The binder in this study covers a largely hydrophobic surface of helices and adjoining loops, edged with charged side chains. That surface belongs to an RNA polymerase alpha subunit C-terminal domain-containing protein from Pedobacter frigiditerrae, and the binder is a 115-residue nanobody. All structures and outcomes here are computed, so the rankings reflect predicted interfaces rather than measured affinities.

Target sequence: MEDYLIEDIKEFQVRTKNSLIMIGITHISNLACLSPRDLRFIYGIGKKGRKTILEFCLKNGIQLSEKDYYLDV

Starting nanobody: QVQLQESGGGLVQAGGSLRLSCAASGSISYYFLWTWYRQAPGKQREWVATMFPRGRKMYASSVEGRFTLSRDNAKNTVYLQMNSLKPEDTAVYYCNLNPFGSQYWGQGTQVTVSS

Computed backbone of the complex, before any changes:
Amino acid sequence: MEDYLIEDIKEFQVRTKNSLIMIGITHISNLACLSPRDLRFIYGIGKKGRKTILEFCLKNGIQLSEKDYYLDV
Amino acid sequence: QVQLQESGGGLVQAGGSLRLSCAASGSISYYFLWTWYRQAPGKQREWVATMFPRGRKMYASSVEGRFTLSRDNAKNTVYLQMNSLKPEDTAVYYCNLNPFGSQYWGQGTQVTVSS
């Protein structure tokens, strides 16, 4: 699977694309840096945007981070 | 409401180091995204680094390996340690707190790297 730009993903609304890019998620491989929980904290991404991202990842075999821990240094 | 204050900027020689701080006051959650941006004169603001709520960190390729994010939860403060600075790192650095449904910005801190 090529590491396509988020900007080029047809399934994503423009608002969803811009919100991901704004925090450094510019390529589909960067989605693996997110946990499903992280999606709730991205400004500009609502319930529909989160669902679209999760479905895209499932369809394309992109595994989101399962780590959901409280602290990091 | 959340207020952000950046600090730690200044003038430094190429190869030197600076540590930027972004302190938040007001009501914040442990699940905020912390993001650094920078803007050089006449250029668009560019993304530098993101700390996700659970601690994963991402960096722009231009700074990866040189810049490091860290956090002090007791002080509600995120730090950007900048090492091996280059003249092209010269910019005003902004921190952004990207909570659910809103964004908060600081006023910026100037970083100037001389050759």

Numbering runs sequentially along each chain, with no antibody scheme. At the start, the nanobody's framework and CDR2 gather around target M22 and I23, and CDR2 extends to target C33 and Y69. CDR1 rests on target F41, while CDR3 meets target R40 and Y43. Each variant is made from the running best and compared with it.

M58W/N98V ranks far worse than the starting design. Binder M58, in CDR2, had rested against target I25, N30 and C33, and binder N98, in CDR3, against target Y43. The variant has no reliable pose, so its contacts cannot be read. Tryptophan may be too bulky, or the branched, nonpolar valine may fit poorly; the pair does not tell us which.

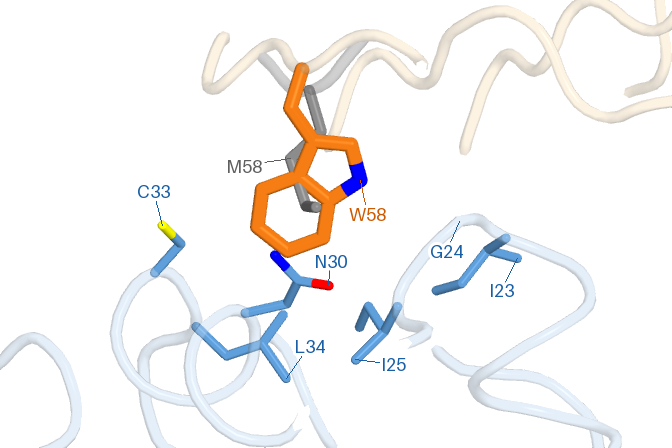
M58W near target I25, N30 and C33, with the old side chain gray, the new one orange and target residues blue. The close-ups each come from a single predicted structure, whose polar contacts are dashed; some don't hold up in repeat predictions, and the text doesn't count them.

T35K/N98K is expected to be a much weaker binder, and it too is set aside. Binder T35, in CDR1, had only grazed target M22 and I23, while N98 lay on target Y43. Again no dependable pose emerges. Placing long, charged lysines beside these largely nonpolar groups is plausibly costly, though either mutation could be responsible.

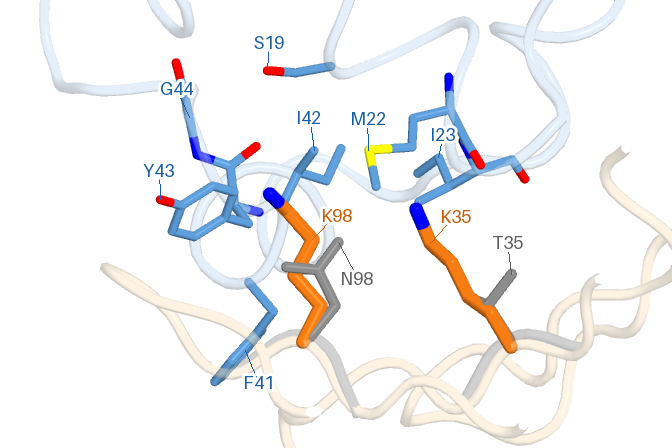
T35K/N98K laid onto the earlier design's pose, near target M22, I23 and Y43.

N98Q ranks better and becomes the running best. Glutamine keeps the packing on target Y43 and adds a hydrogen bond to that residue's backbone. It carries the same amide as asparagine on a chain one carbon longer, so the extra reach probably makes the bond possible.

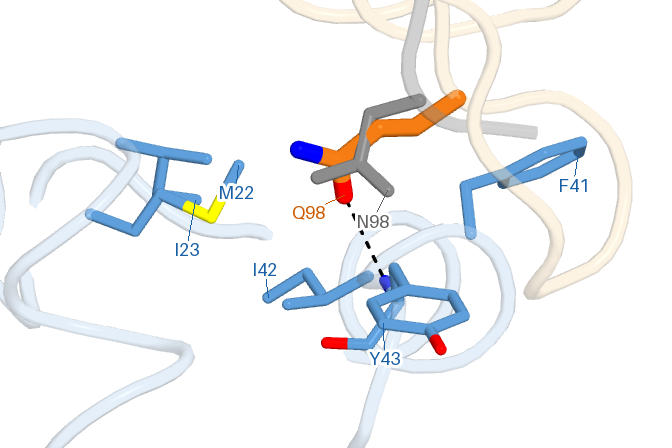
N98Q beside target I42 and Y43.

With S102K, predicted affinity is about the same, and serine stays. Both residues at this CDR3 position merely brush target Y43, so the added length and charge seem to find no partner.

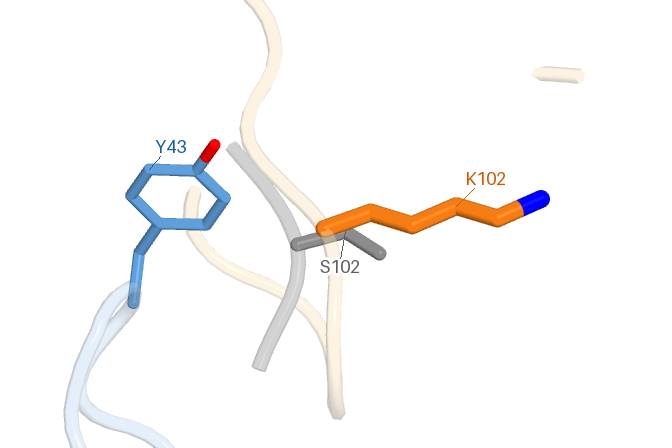
S102K beside target Y43.

G101D also leaves the ranking essentially unchanged and is not kept. The CDR3 glycine lay lightly against target R40 through Y43, whereas aspartate skims only Y43. It forms no salt bridge with target R40: a nearby opposite charge does not guarantee a pairing.

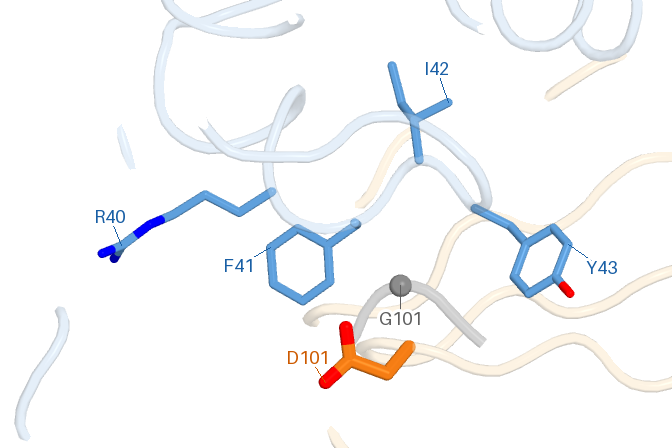
G101D near target R40, F41, I42 and Y43.

R56A makes little difference to predicted binding, so arginine remains. Binder R56, in CDR2, packed against target C33 and Y69, which alanine hardly reaches. Those contacts apparently contribute little on balance, perhaps because holding a flexible side chain still has its own cost.

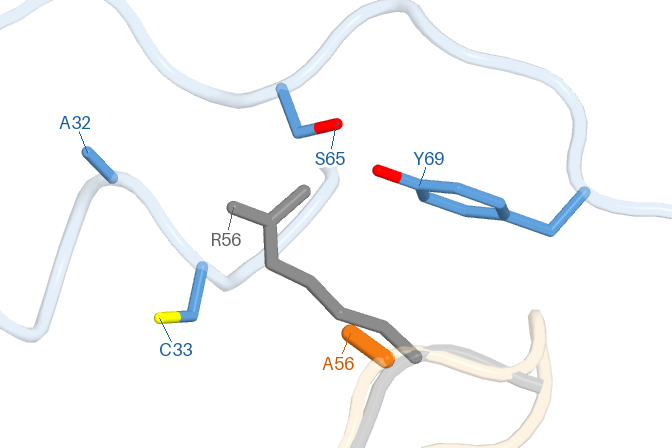
R56A near target C33 and Y69.

R54I ranks level with the running best, which stands. Binder R54, also in CDR2, made a salt bridge with target D68 but sat close to the like charge of target R37. Isoleucine removes both interactions and leans on target Y69. The losses and gains may roughly cancel.

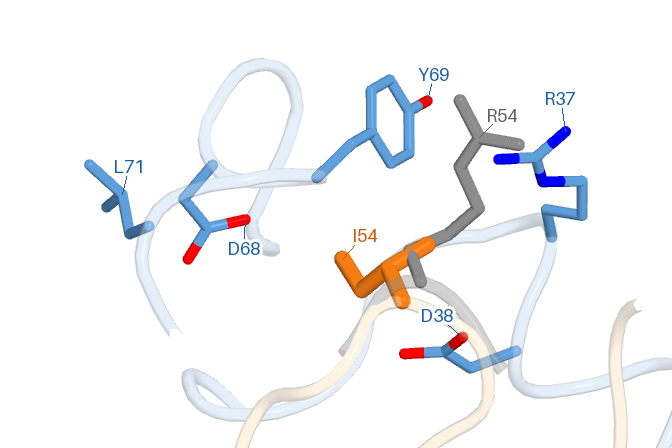
R54I among target R37, D68 and Y69.

Predicted binding is stronger with P99T, which joins Q98 in the running best. The CDR3 proline had no steady contact with the target, and threonine only grazes target F41, so the contacts do not explain the gain. One possibility is that removing proline's ring lets the loop settle more comfortably.

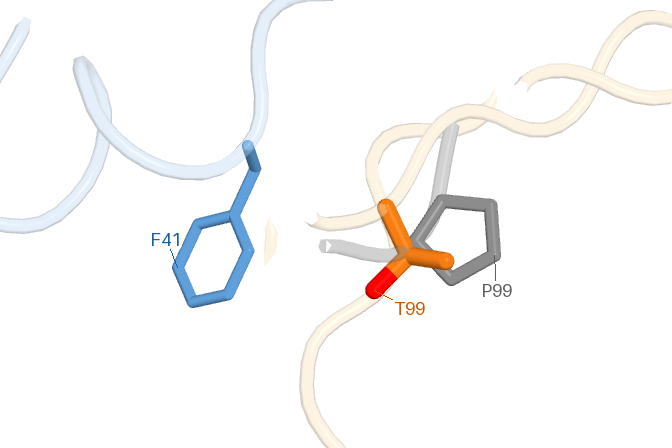
P99T beside target F41.

Y31D/S102G ranks about the same and is not carried forward. In CDR1, aspartate preserves the tyrosine's contact with target F41 and adds a salt bridge to target R37. Glycine, like the serine it replaces, scarcely touches target Y43. An exposed salt bridge often gains little, because both charges already interact well with water, and that may apply here.

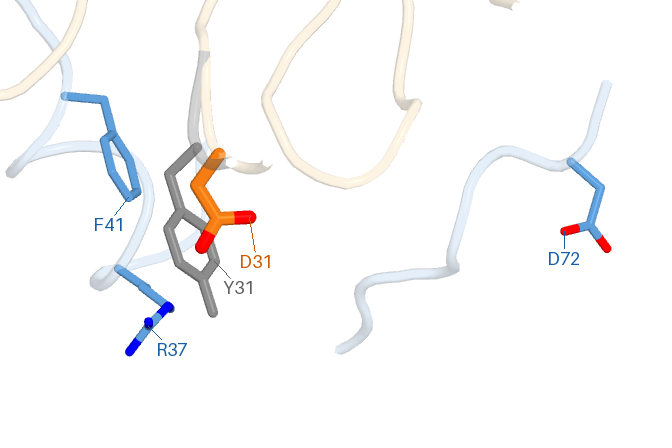
Y31D near target R37 and F41.

For F52Y/G101I, predicted affinity is far lower, and the pair is dropped. Binder F52, in CDR2, packed against target I23, L34 and D38. Tyrosine loses the D38 contact and hydrogen-bonds to the backbone of target I23, while binder W47 loses its own bond to that backbone. Binder I101 stays at the fringe of target Y43, and binder L33 and R56 pick up some packing. A hydroxyl disturbing a snug site is a reasonable suspicion, but neither mutation is tested alone.

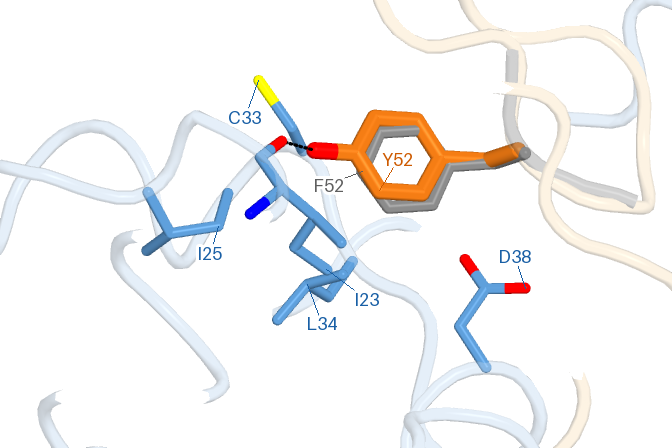
F52Y among target I23, L34 and D38.

Y30D/Y31A has about the same predicted affinity as the running best and is not adopted. CDR1 position 30 has no stable target contact before or after, and alanine at 31 still meets target F41, suggesting that the aromatic ring is dispensable. Elsewhere, binder M58 gains contact with target G24, while W47 loses its hydrogen bond and F52 its packing at target I23. Losing the W47 bond therefore need not be damaging.

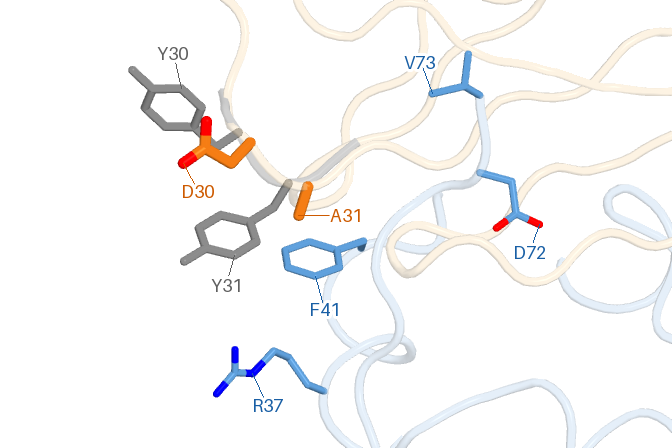
Y30D/Y31A near target R37 and F41.

R54K leaves predicted binding much as it was, so arginine stays again. Lysine trades the arginine's packing and backbone hydrogen bond at target D68 for similar contacts at target K67, and also touches target Y69. Binder L33 and F52 lose their packing on target I23. With arginine, isoleucine and lysine ranking alike, this stretch of the target seems to demand no particular partner.

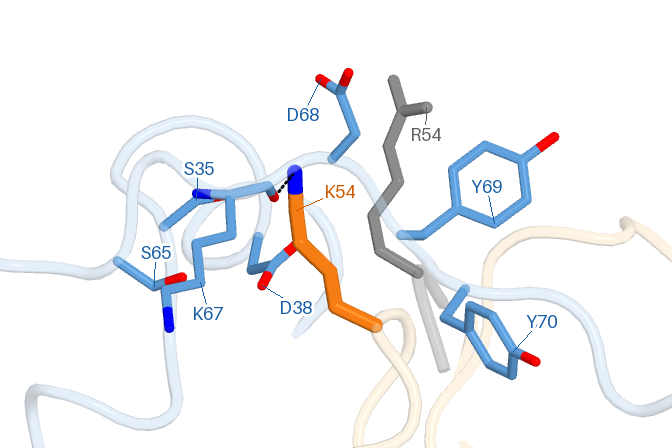
R54K near target K67, D68 and Y69.

Y31D/L33I ranks higher and becomes the running best. Binder L33, in CDR1, was packing only on target I23, whereas isoleucine reaches I23, F41 and I42. Binder D31 again pairs with target R37 and touches F41, and binder T99 gains a backbone-to-backbone hydrogen bond with target F41. Since Y31D brought no gain alongside S102G, isoleucine's fit in this hydrophobic cluster is the likelier cause, although it is never tested alone.

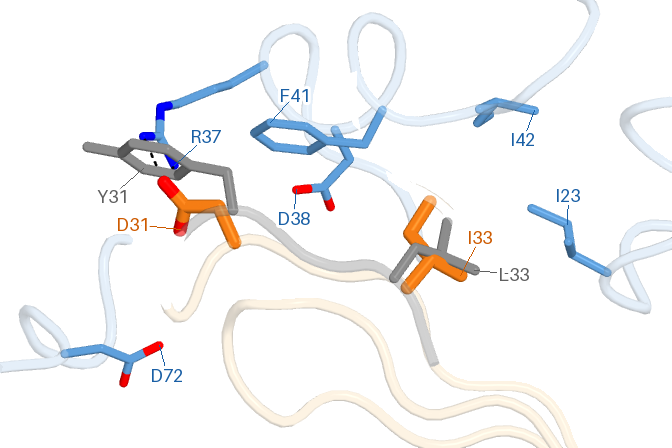
Y31D/L33I near target I23, R37, F41 and I42.

Y30D/Q103M ranks neither better nor worse and is left behind. Binder position 30 still makes no steady contact. In CDR3, methionine keeps the glutamine's packing on target Y43 and also reaches target M22, but this extra nonpolar contact brings no evident benefit.

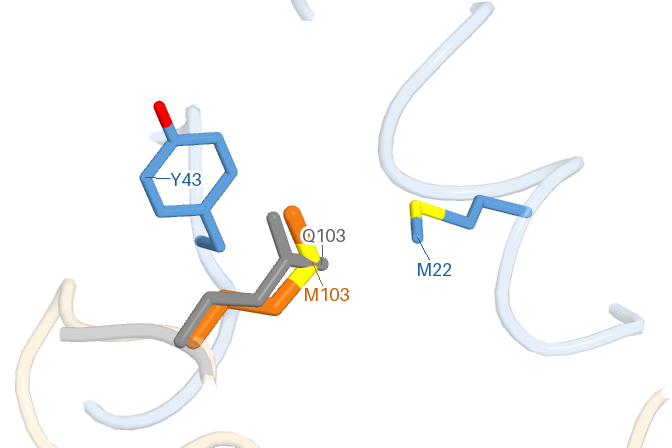
Q103M beside target M22 and Y43.

Predicted binding is far weaker for I33M/T50P, so the running best holds. Binder I33 had nestled against target I23, F41 and I42, and binder T50, in CDR2, both packed on target I23 and hydrogen-bonded to its backbone. The variant cannot be placed with confidence. Proline lacks threonine's hydroxyl and could distort the strand, while methionine may fit the cluster poorly; their effects cannot be separated.

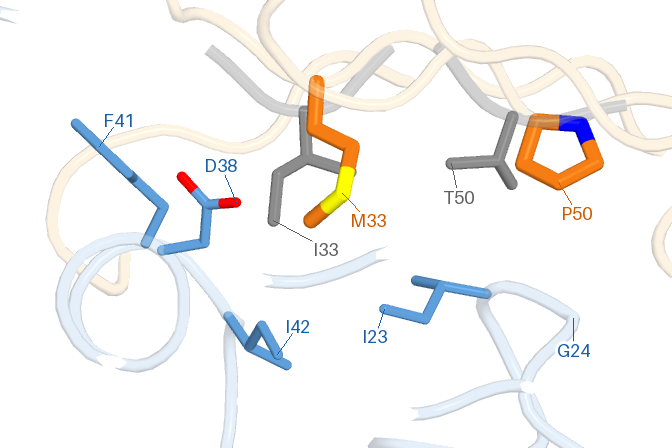
I33M/T50P near target I23, F41 and I42.

R54Y/R56A is expected to be a stronger binder and takes over as the running best. Binder Y54 gives up the salt bridge with target D68, escapes the like charge of R37, and packs against target R37 and F41. Binder A56 sheds arginine's hydrogen bonds to target A32, S65 and Y69, but still packs on C33 and bonds to it backbone to backbone. The backbones of binder Y54 and G55 now hydrogen-bond to target D38. Binder F52 and M58 gain packing, while D31 loses its salt bridge. CDR2 appears to seat more closely. R56A alone was neutral earlier, which points toward the tyrosine, but the two may work together.

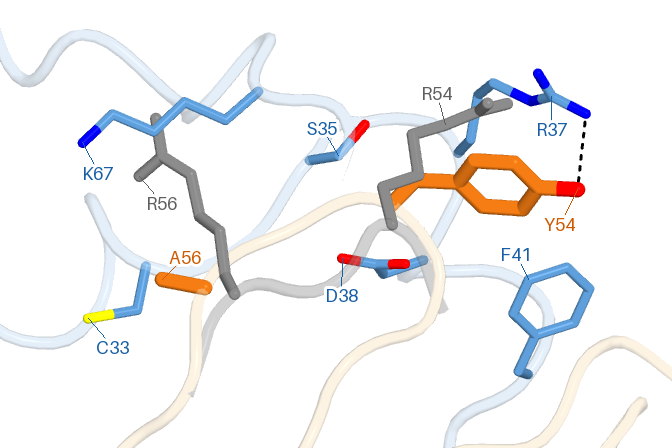
R54Y/R56A near target C33, R37, D38 and F41, with the old binder laid onto the new pose.

The best design overall carries Y31D/L33I/R54Y/R56A/N98Q/P99T. It ranks far better than the start, and its interface is predicted with confidence.

Final nanobody: QVQLQESGGGLVQAGGSLRLSCAASGSISYDFIWTWYRQAPGKQREWVATMFPYGAKMYASSVEGRFTLSRDNAKNTVYLQMNSLKPEDTAVYYCNLQTFGSQYWGQGTQVTVSS

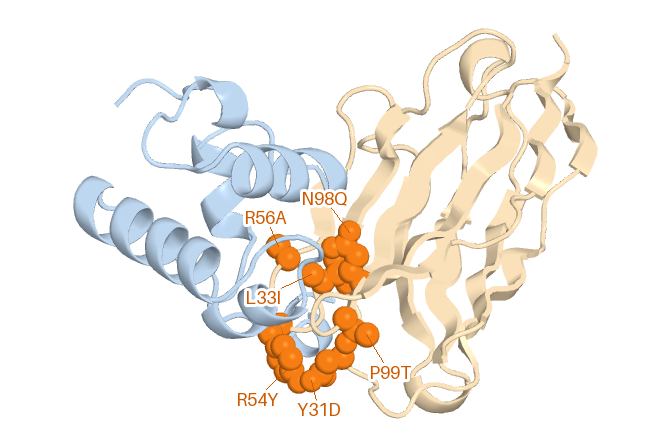
The final complex, with the target pale blue, the binder pale orange and side chains that differ from the start as orange spheres.

For this target, the predictions favor close nonpolar packing supported by hydrogen bonds involving backbone. Binder Y37, W47 and T50 bond to the backbone of target M22 and I23, with W105 covering M22. Of these, only T50 is ever mutated, so their importance is inferred mainly from contacts. The favored design has a branched hydrophobic residue at binder 33 against target F41 and I42, phenylalanine at 52 around target I23 and L34, and methionine at 58 beside target I25. It pairs an aromatic residue at 54, over target R37 and F41, with a small one at 56, against target C33. In CDR3, glutamine at 98 reaches the backbone of target Y43, threonine is preferred to proline at 99, and F100 covers target R40 and F41.

The substitutions tried at binder 30, 31, 102 and 103, along with aspartate at 101, seem to matter little, and salt bridges at the edge show no clear benefit. The predictions argue against added bulk or charge in the center of the interface and against proline at 50, with the caution that every large loss comes from a pair of mutations.